# Editing a nanobody against a bacterial DsrE family protein

Target, a bacterial DsrE family protein: MGLAMGMVPGFAKTKRKKHWVVFEVNVAGPEAWQGILNNVENLQKAFGCENAEIEVGAHGKGLGLIEKSNEAMQERLKQISDAGVIFAACENTMRRMNVKKADLMPFAITVDSGVDEVVRKQEAGWSYIKAGS

Starting nanobody binder, numbered sequentially along the chain: QVKLEESGGGSVQAGGSLRLSCAASGHTYDYYYLGWFRQVPGKEREGVARIRHNGVSIWYADSVRDRFTISQDNAKNTVYLQMNSLKLEDTAIYYCTLRYLSRYIPSEDADVWGQGTQVTVSS

Co-folded model of the target and the binder:
């Protein structure tokens, strides 16, 4: 019926598929956090840093991952952030725990609600990883 | 709406230097990168360098890391790319870019693109 014609004039190079990944971190503890960061770095290796957009959303007990008081992780988190990974703190968790922006790692950002952000990102096509289980 | 305006492109002999500037106008209320991409005709765009607002994070492509320096002014609305020890392969159109850090909709490598400025390195 329909003719699918002329769909490839100047057959443009298709841009590489960029991967969009959001990690949800809601657990505490250095062993769990190390495992989560290993997975983030493994994705960066597998896809290449320029080919992946990775956000790590911390809420609930996971907020401790990106607090300044987490001295053991500061250098590793900085390196991962410099490579392009976004660390985001849930503002609802921060309010509940009386954590201020100044208490977070300097490269961290804040988002209104960690759960809503994960839902909306999945609806927009991000791959979701629940970390720390 | 944010607008990006580049300047400083031109021609230079290999080994020389150029400084690109990019003025951002309009308001951004969220977290973002300002940075640079470049494109050689017939090839894909590639990231060159980017800087977080307030300078807390800087990234360089491996091909430029020890030769290019990204910086910004105190008002955080202008970003600079100092390009030293230029090589023939640095010839490209250089685009200033802005990318918001928290986004929902998957999109291109940047959210706002400048018009581009030509850099030509000759032997």
């Amino acid at each position: 019926m329909g003719l699918a014609m002329g769909m490839v004039p100047g057959f443009a190079k298709t841009k590489r598929k960029k991967h969009w990944v959001v990690f949800e971190v809601n657990v505490a503890g250095p062993e769990a956090w190390q495992g989560i960061l290993n997975n983030v770095e493994n994705l960066q290796k597998a896809f290449g840093c320029e080919n992946a957009e990775i956000e790590v959303g911390a809420h609930g007990k996971g907020l401790g991952l990106i607090e300044k008081s987490n001295e053991a992780m500061q250098e590793r988190l900085k390196q991962i952030s410099d490579a392009g990974v976004i660390f985001a703190a849930c503002e609802n968790t921060m309010r509940r725990m009386n954590v201020k922006k100044a208490d977070l790692m300097p490269f961290a950002i804040t988002v209104d609600s960690g759960v809503d952000e994960v839902v909306r990102k999945q609806e927009a096509g991000w791959s979701y990883i629940k970390a720390g289980s | 709406q944010v607008k990006l305006e580049e300047s400083g492109g031109g021609s230079v002999q290999a080994g020389g230097s150029l400084r690109l500037s990019c003025a951002a106008s309009g308001h951004t209320y969220d977290y973002y990168y300002l940075g640079w991409f470049r494109q050689v005709p017939g090839k894909e765009r590639e990231g060159v360098a980017r800087i977080r607002h307030n300078g807390v994070s800087i990234w360089y492509a491996d091909s430029v890391r020890d030769r290019f320096t990204i910086s910004q002014d105190n008002a955080k609305n202008t970003v600079y790319l100092q390009m030293n020890s230029l090589k023939l392969e640095d010839t490209a159109i250089y685009y200033c870019t802005l990318r918001y850090l928290s986004r929902y909709i998957p999109s291109e490598d940047a959210d706002v693109w400048g018009q581009g400025t030509q850099v030509t390195v000759s032997s």

All structures and outcomes here are computed predictions, with nothing measured in a laboratory.

## 1. Binder positions 52, 102 and 109

The edits are R to L at position 52 (CDR2), and S to G at 102 and D to E at 109 (CDR3). R52 packs against target F107 and hydrogen-bonds to its backbone, while S102 and D109 graze target I109 and K15, respectively.

Against the starting design, these edits are predicted to give a better binder, which becomes the baseline. L52 still covers target F107, suggesting that a nonpolar side chain suffices beside this ring. G102 and E109 make only light contacts. The binder shifts: its Y31 hydrogen-bonds to target T110, its R50 forms a salt bridge with target E53, and its Y104 loses packing against target E117, R120 and K121. No single edit can be credited.

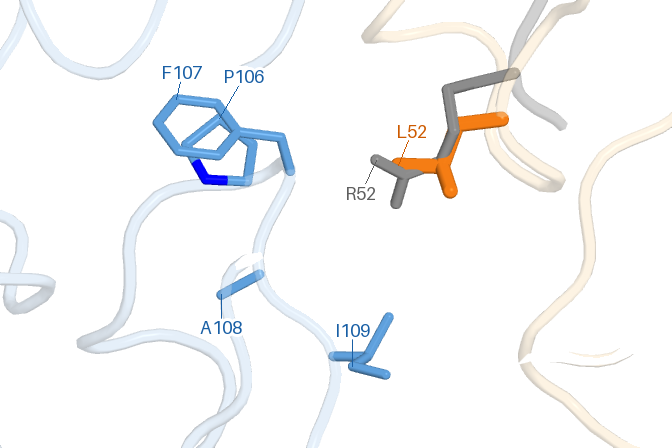
R to L at position 52 beside target P106, F107 and I109, with the old side chain gray, the new one orange and target residues blue. These views use one predicted model apiece and draw its polar contacts as dashes; some don't hold up in repeat predictions, and the text doesn't count them.

## 2. Binder positions 52 and 107

This variant has L to Y at position 52 and S to L at 107 (CDR3). L52 covers target F107, and S107 meets target W126 and hydrogen-bonds to the A124 backbone.

Given these edits, binding is expected to fall far short of the baseline. The binder cannot be placed reliably. Either larger side chain may crowd the interface.

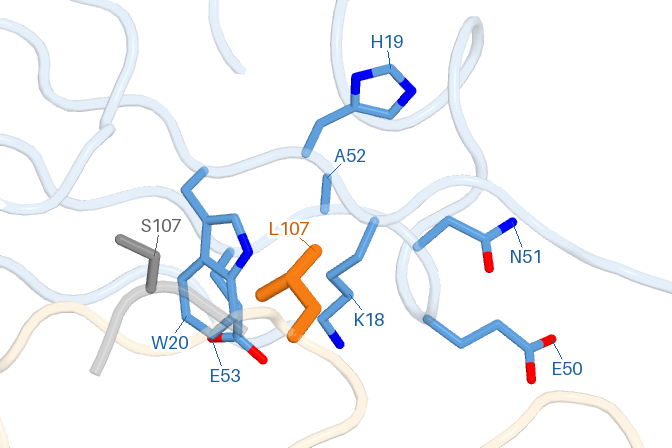
S to L at position 107, overlaid on the baseline pose near target K18, W20 and E53.

## 3. Binder position 110

The edit is A to L at position 110, a CDR3 residue without stable target contact.

The predicted effect on binding is a large impairment. L110 also lacks a partner, but the pose moves, and binder Y31 and L101 lose packing against target T110 and I109, respectively. The added bulk may reshape the loop.

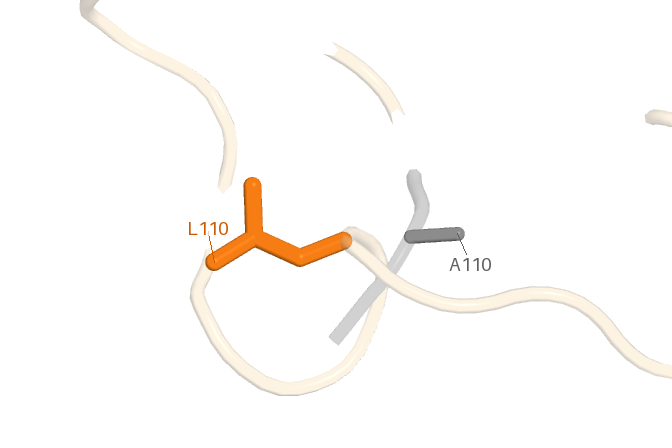
A to L at position 110, with no target residue near enough to show.

## 4. Binder positions 33 and 105

Y to M at position 33 (CDR1) accompanies I to M at 105 (CDR3). Y33 rests on target I86, and I105 brushes target K121.

Against the baseline, the pair is predicted to make a much poorer binder. No dependable pose emerges. Flexible methionine may replace the ring over target I86 poorly, although neither edit is isolated.

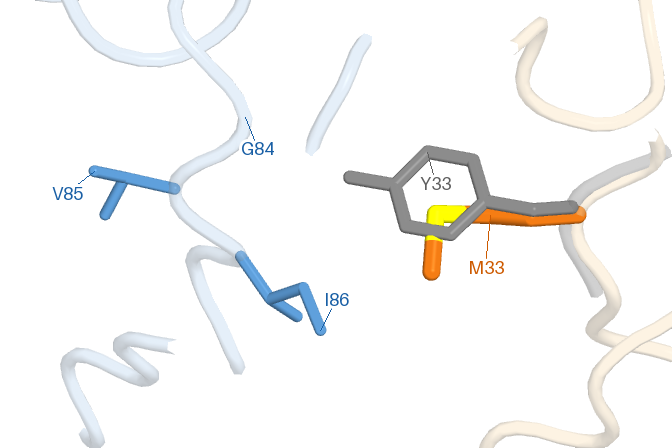
Y to M at position 33, overlaid on the baseline pose near target G84, V85 and I86.

## 5. Binder positions 31 and 108

The edits are Y to F at position 31 (CDR1) and E to G at 108 (CDR3). Y31 lies against target K101, I109 and T110, hydrogen-bonding to the last, and E108 contacts target W20.

The variant is expected to far surpass the baseline in binding, and replaces it. F31 keeps the same packing, so the hydroxyl appears dispensable. G108 only skims target W20, while binder G102 gains a backbone hydrogen bond to target K121 and binder I105 settles against target R120 and A124. Glycine may let CDR3 fit this helix better, but either edit could be responsible.

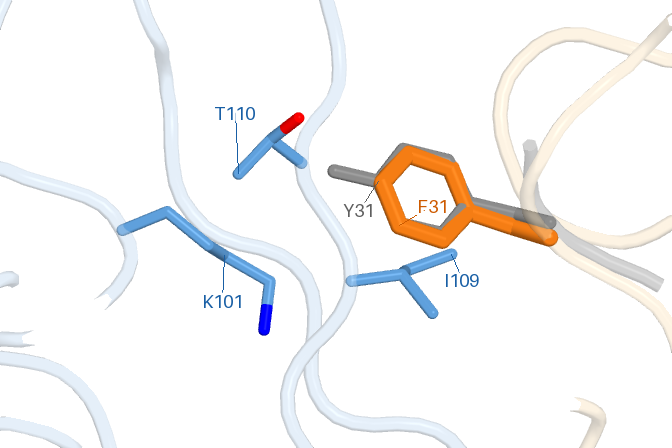
Y to F at position 31 beside target K101, I109 and T110.

## 6. Binder position 107

The edit is S to V at position 107, where serine now has no persistent target partner.

The computed effect is a large loss of binding. V107 grazes target A124 and G125, while binder I105 loses packing against target R120 and K121. A branched side chain may distort this part of the loop.

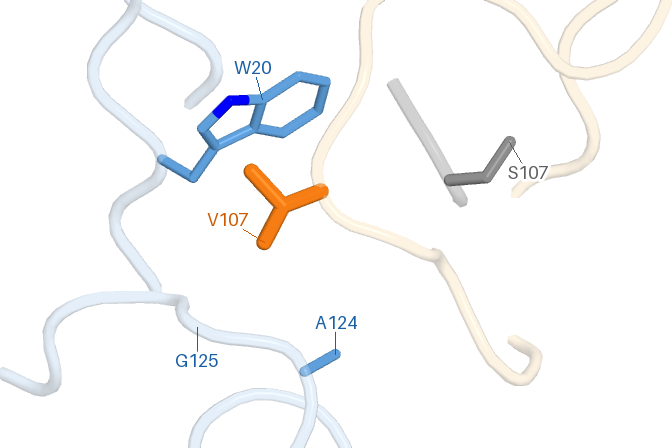
S to V at position 107 near target W20, A124 and G125, with the baseline overlaid on the new pose.

## 7. Binder position 110

A to L at position 110 is made on the current baseline, where alanine still lacks stable target contact.

The edit is predicted to leave a much poorer binder. L110 finds no partner, and binder I58 and I105 lose their holds on target D82 and R120, respectively. The same result in both backgrounds suggests that the loop needs a small residue here.

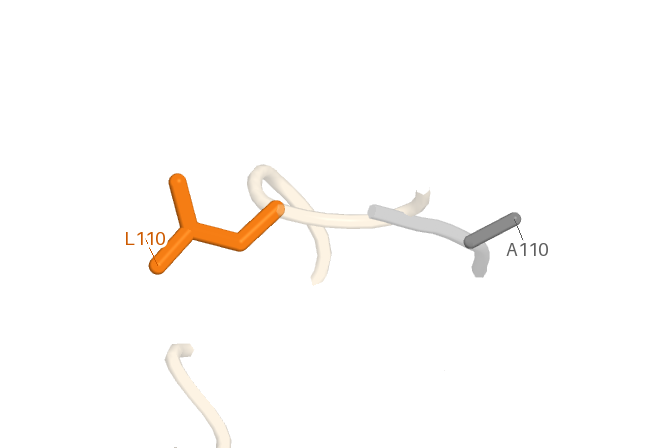
A to L at position 110, with the baseline overlaid on the new pose and no target residue nearby.

## 8. Binder position 30

This variant has D to K at position 30, a CDR1 residue with no consistent target contact.

Given this charge reversal, binding is expected to fall well below the baseline. The pose is uncertain, and contacts do not explain the loss.

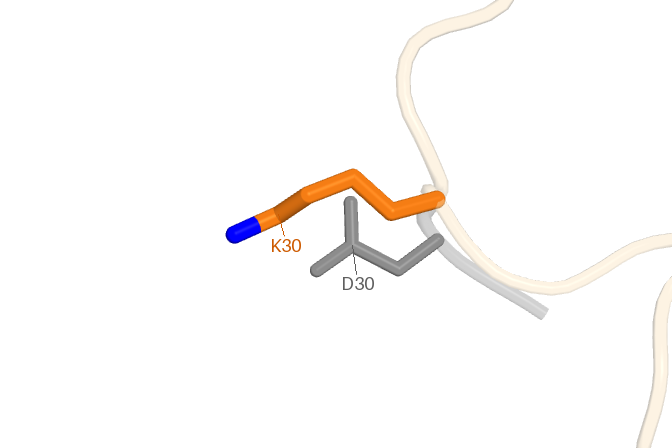
D to K at position 30, overlaid on the baseline pose with no target residue nearby.

## 9. Binder positions 56, 105 and 107

The edits are V to A at position 56 (CDR2), I to L at 105 and S to V at 107. V56 packs against target P106 and F107, and its backbone hydrogen-bonds to target K78. I105 lies along target R120, K121 and A124, while S107 has no regular partner.

The predicted effect is impaired binding. A56 keeps its packing and V107 engages target W20, A124 and G125, but L105 only brushes A124 and binder G102 loses its bond to target K121. The new contacts may come at the expense of the loop's overall fit.

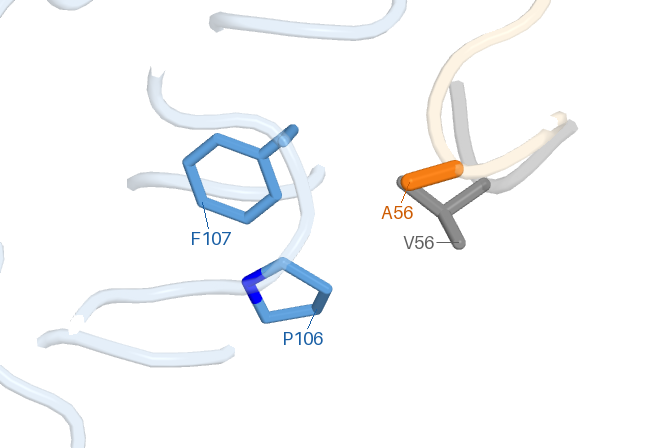
V to A at position 56 beside target P106 and F107.

## 10. Binder positions 33, 103 and 105

Y to T at position 33 joins R to S at 103 (CDR3) and I to L at 105. Y33 covers target I86, R103 skims target V111, E117 and R120, and I105 rests on target R120, K121 and A124.

Against the baseline, a much weaker binder is predicted. It has no trustworthy pose. Losing the Y33 ring, as in variant 4, is a plausible but unisolated cause.

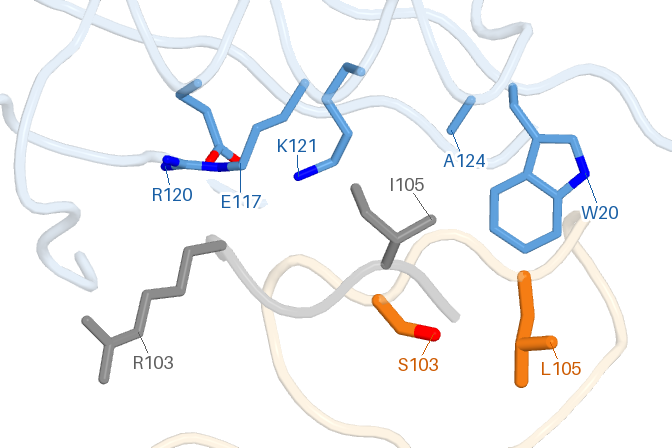
R to S at position 103 and I to L at 105, overlaid on the baseline pose near target E117, R120, K121 and A124.

## 11. Binder positions 56, 58 and 105

This variant combines V to A at position 56, I to T at 58 (CDR2) and I to L at 105. V56 contacts target K78, P106 and F107, the I58 backbone bonds to target D82, and I105 meets target R120, K121 and A124.

Binding is expected to roughly equal that of the baseline, which is retained. T58 keeps the backbone bond, which needs no particular side chain. L105 packs only against target A124, while binder L101 regains target I109, so losses and gains may cancel.

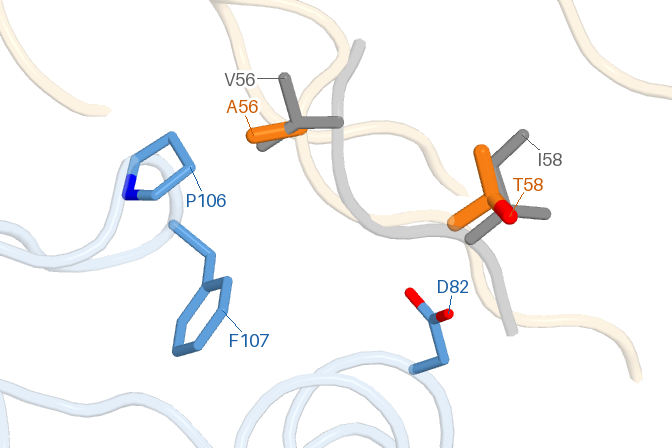
V to A at position 56 and I to T at 58 beside target D82, P106 and F107.

## 12. Binder position 56

V to A at position 56 is made alone, shortening the residue that contacts target K78, P106 and F107.

The computed effect is improved binding, and this variant becomes the baseline. A56 loses the bond to target K78 but keeps its packing. Binder L101 meets target I109, and the binder's R103 backbone bonds to target R120. Alanine may permit closer seating, a benefit apparently offset by the accompanying edits in variants 9 and 11.

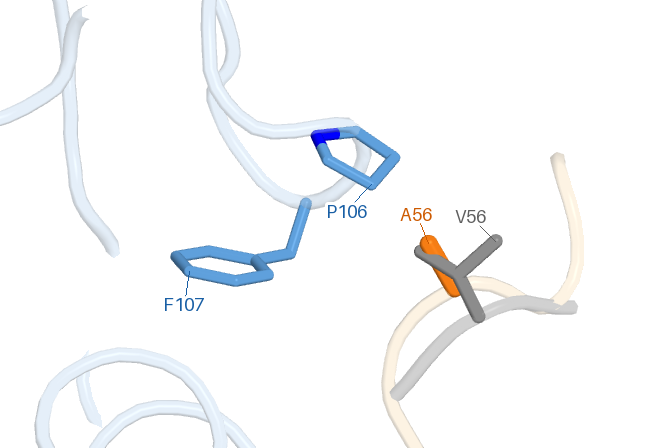
V to A at position 56, shown with target P106 and F107.

## 13. Binder position 103

The edit is R to Q at position 103, whose backbone hydrogen-bonds to target R120.

Against the baseline, binding is predicted to be essentially unchanged. Q103 instead contacts target D112 and bonds to its backbone, so one polar interaction seems to replace another. The baseline keeps arginine.

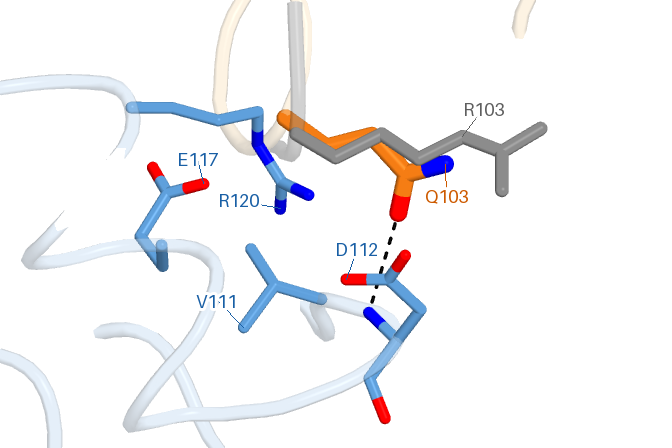
R to Q at position 103 near target V111, D112, E117 and R120.

## 14. Binder positions 33 and 99

Y to E at position 33 accompanies R to K at 99 (CDR3). Y33 covers target I86, while R99 lies against target W20 and forms a salt bridge with target E53.

The variant is expected to bind far less well than the baseline. Its placement is unresolved. Glutamate probably suits nonpolar I86 poorly, and lysine lacks arginine's flat group for packing against tryptophan. Either could matter.

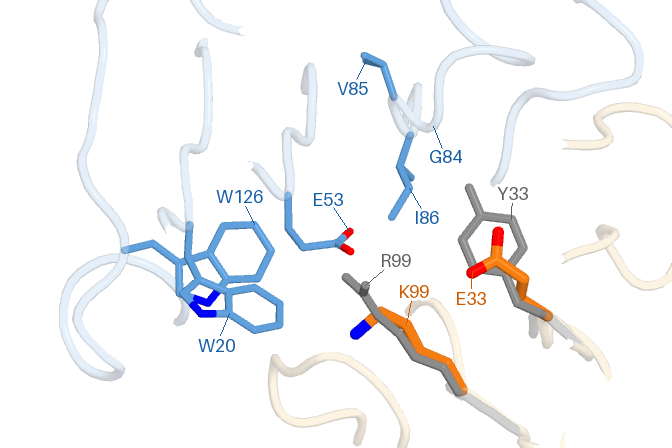
R to K at position 99 and Y to E at 33, overlaid on the baseline pose near target W20, E53 and I86.

## 15. Binder positions 57, 101 and 104

The edits are S to P at position 57 (CDR2), and L to I at 101 and Y to I at 104 (CDR3). S57 hydrogen-bonds to target S81 and D82, L101 contacts target I86 and I109, and Y104 grazes target K121.

The predicted effect on binding is severe impairment. No reliable complex is obtained. Proline cannot donate serine's hydrogen bonds, which is one possible cause among these edits.

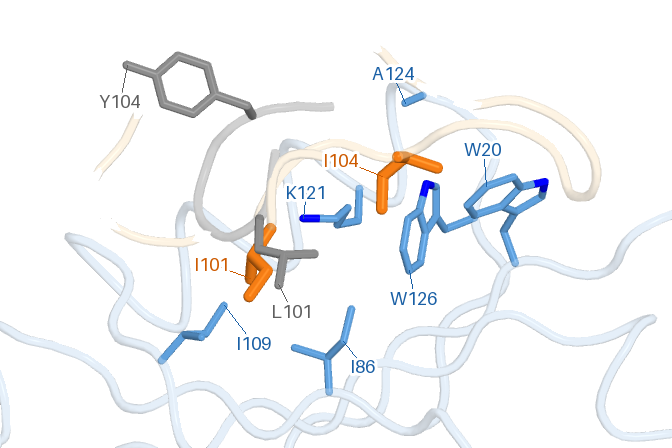
Y to I at position 104 and L to I at 101, overlaid on the baseline pose near target W20, I86, I109 and K121.

## 16. Binder positions 102, 105 and 109

This variant has G to Y at position 102, I to Q at 105 and E to Q at 109. The G102 backbone bonds to target K121, I105 packs along target R120, K121 and A124, and E109 forms a salt bridge with target K18.

Against the baseline, these edits are predicted to make a much poorer binder. Y102 and Q109 lack stable partners, and Q105 only skims target A124. The pose shifts, restoring binder Y104's packing but separating binder R50 from target E53. Lost flexibility, nonpolar surface and charge may all contribute.

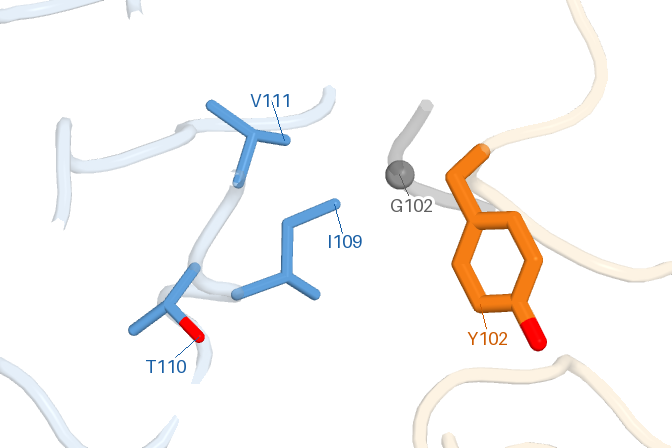
G to Y at position 102 near target I109, T110 and V111.

## Final design and what the target favors

Variant 12 is the best design and is predicted to bind far better than the start. It carries F31, L52, A56, G102, G108 and E109.

Final sequence: QVKLEESGGGSVQAGGSLRLSCAASGHTYDFYYLGWFRQVPGKEREGVARILHNGASIWYADSVRDRFTISQDNAKNTVYLQMNSLKLEDTAIYYCTLRYLGRYIPSGEADVWGQGTQVTVSS

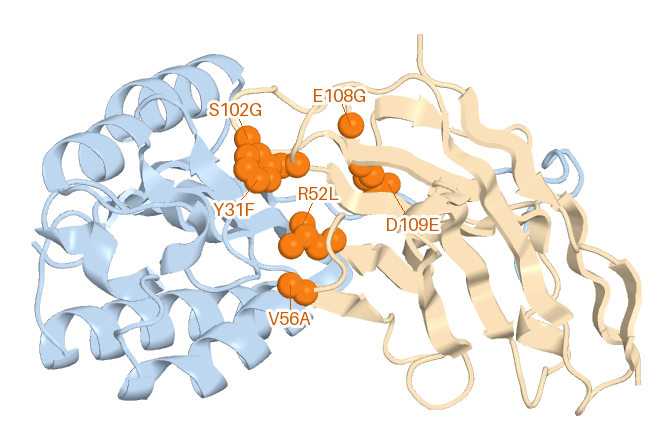
The final complex, with the target pale blue, the binder pale orange and side chains that differ from the start as orange spheres.

The predictions favor nonpolar cover for the target's strands and adjoining loop: aromatic binder residues at 31 and 33 and leucine at 101 over target I109 and I86, with leucine at 52 and a small alanine at 56 against target F107. Binder I105 fits the target helix at R120 to A124, and binder P106 meets target W20 and W126.

The favored polar contacts are binder R50 and R99 with target E53, an acid at binder 109 with target K18, and serine at binder 57 with target S81 and D82. Most of these preferences rest on modelled contacts or combined edits. Binder position 103 accepts arginine or glutamine.

In the binder, the predictions favor keeping glycine at 102 and 108. They disfavor larger nonpolar residues at 107 and 110, lysine at 30 and, less certainly, removal of the ring at 33.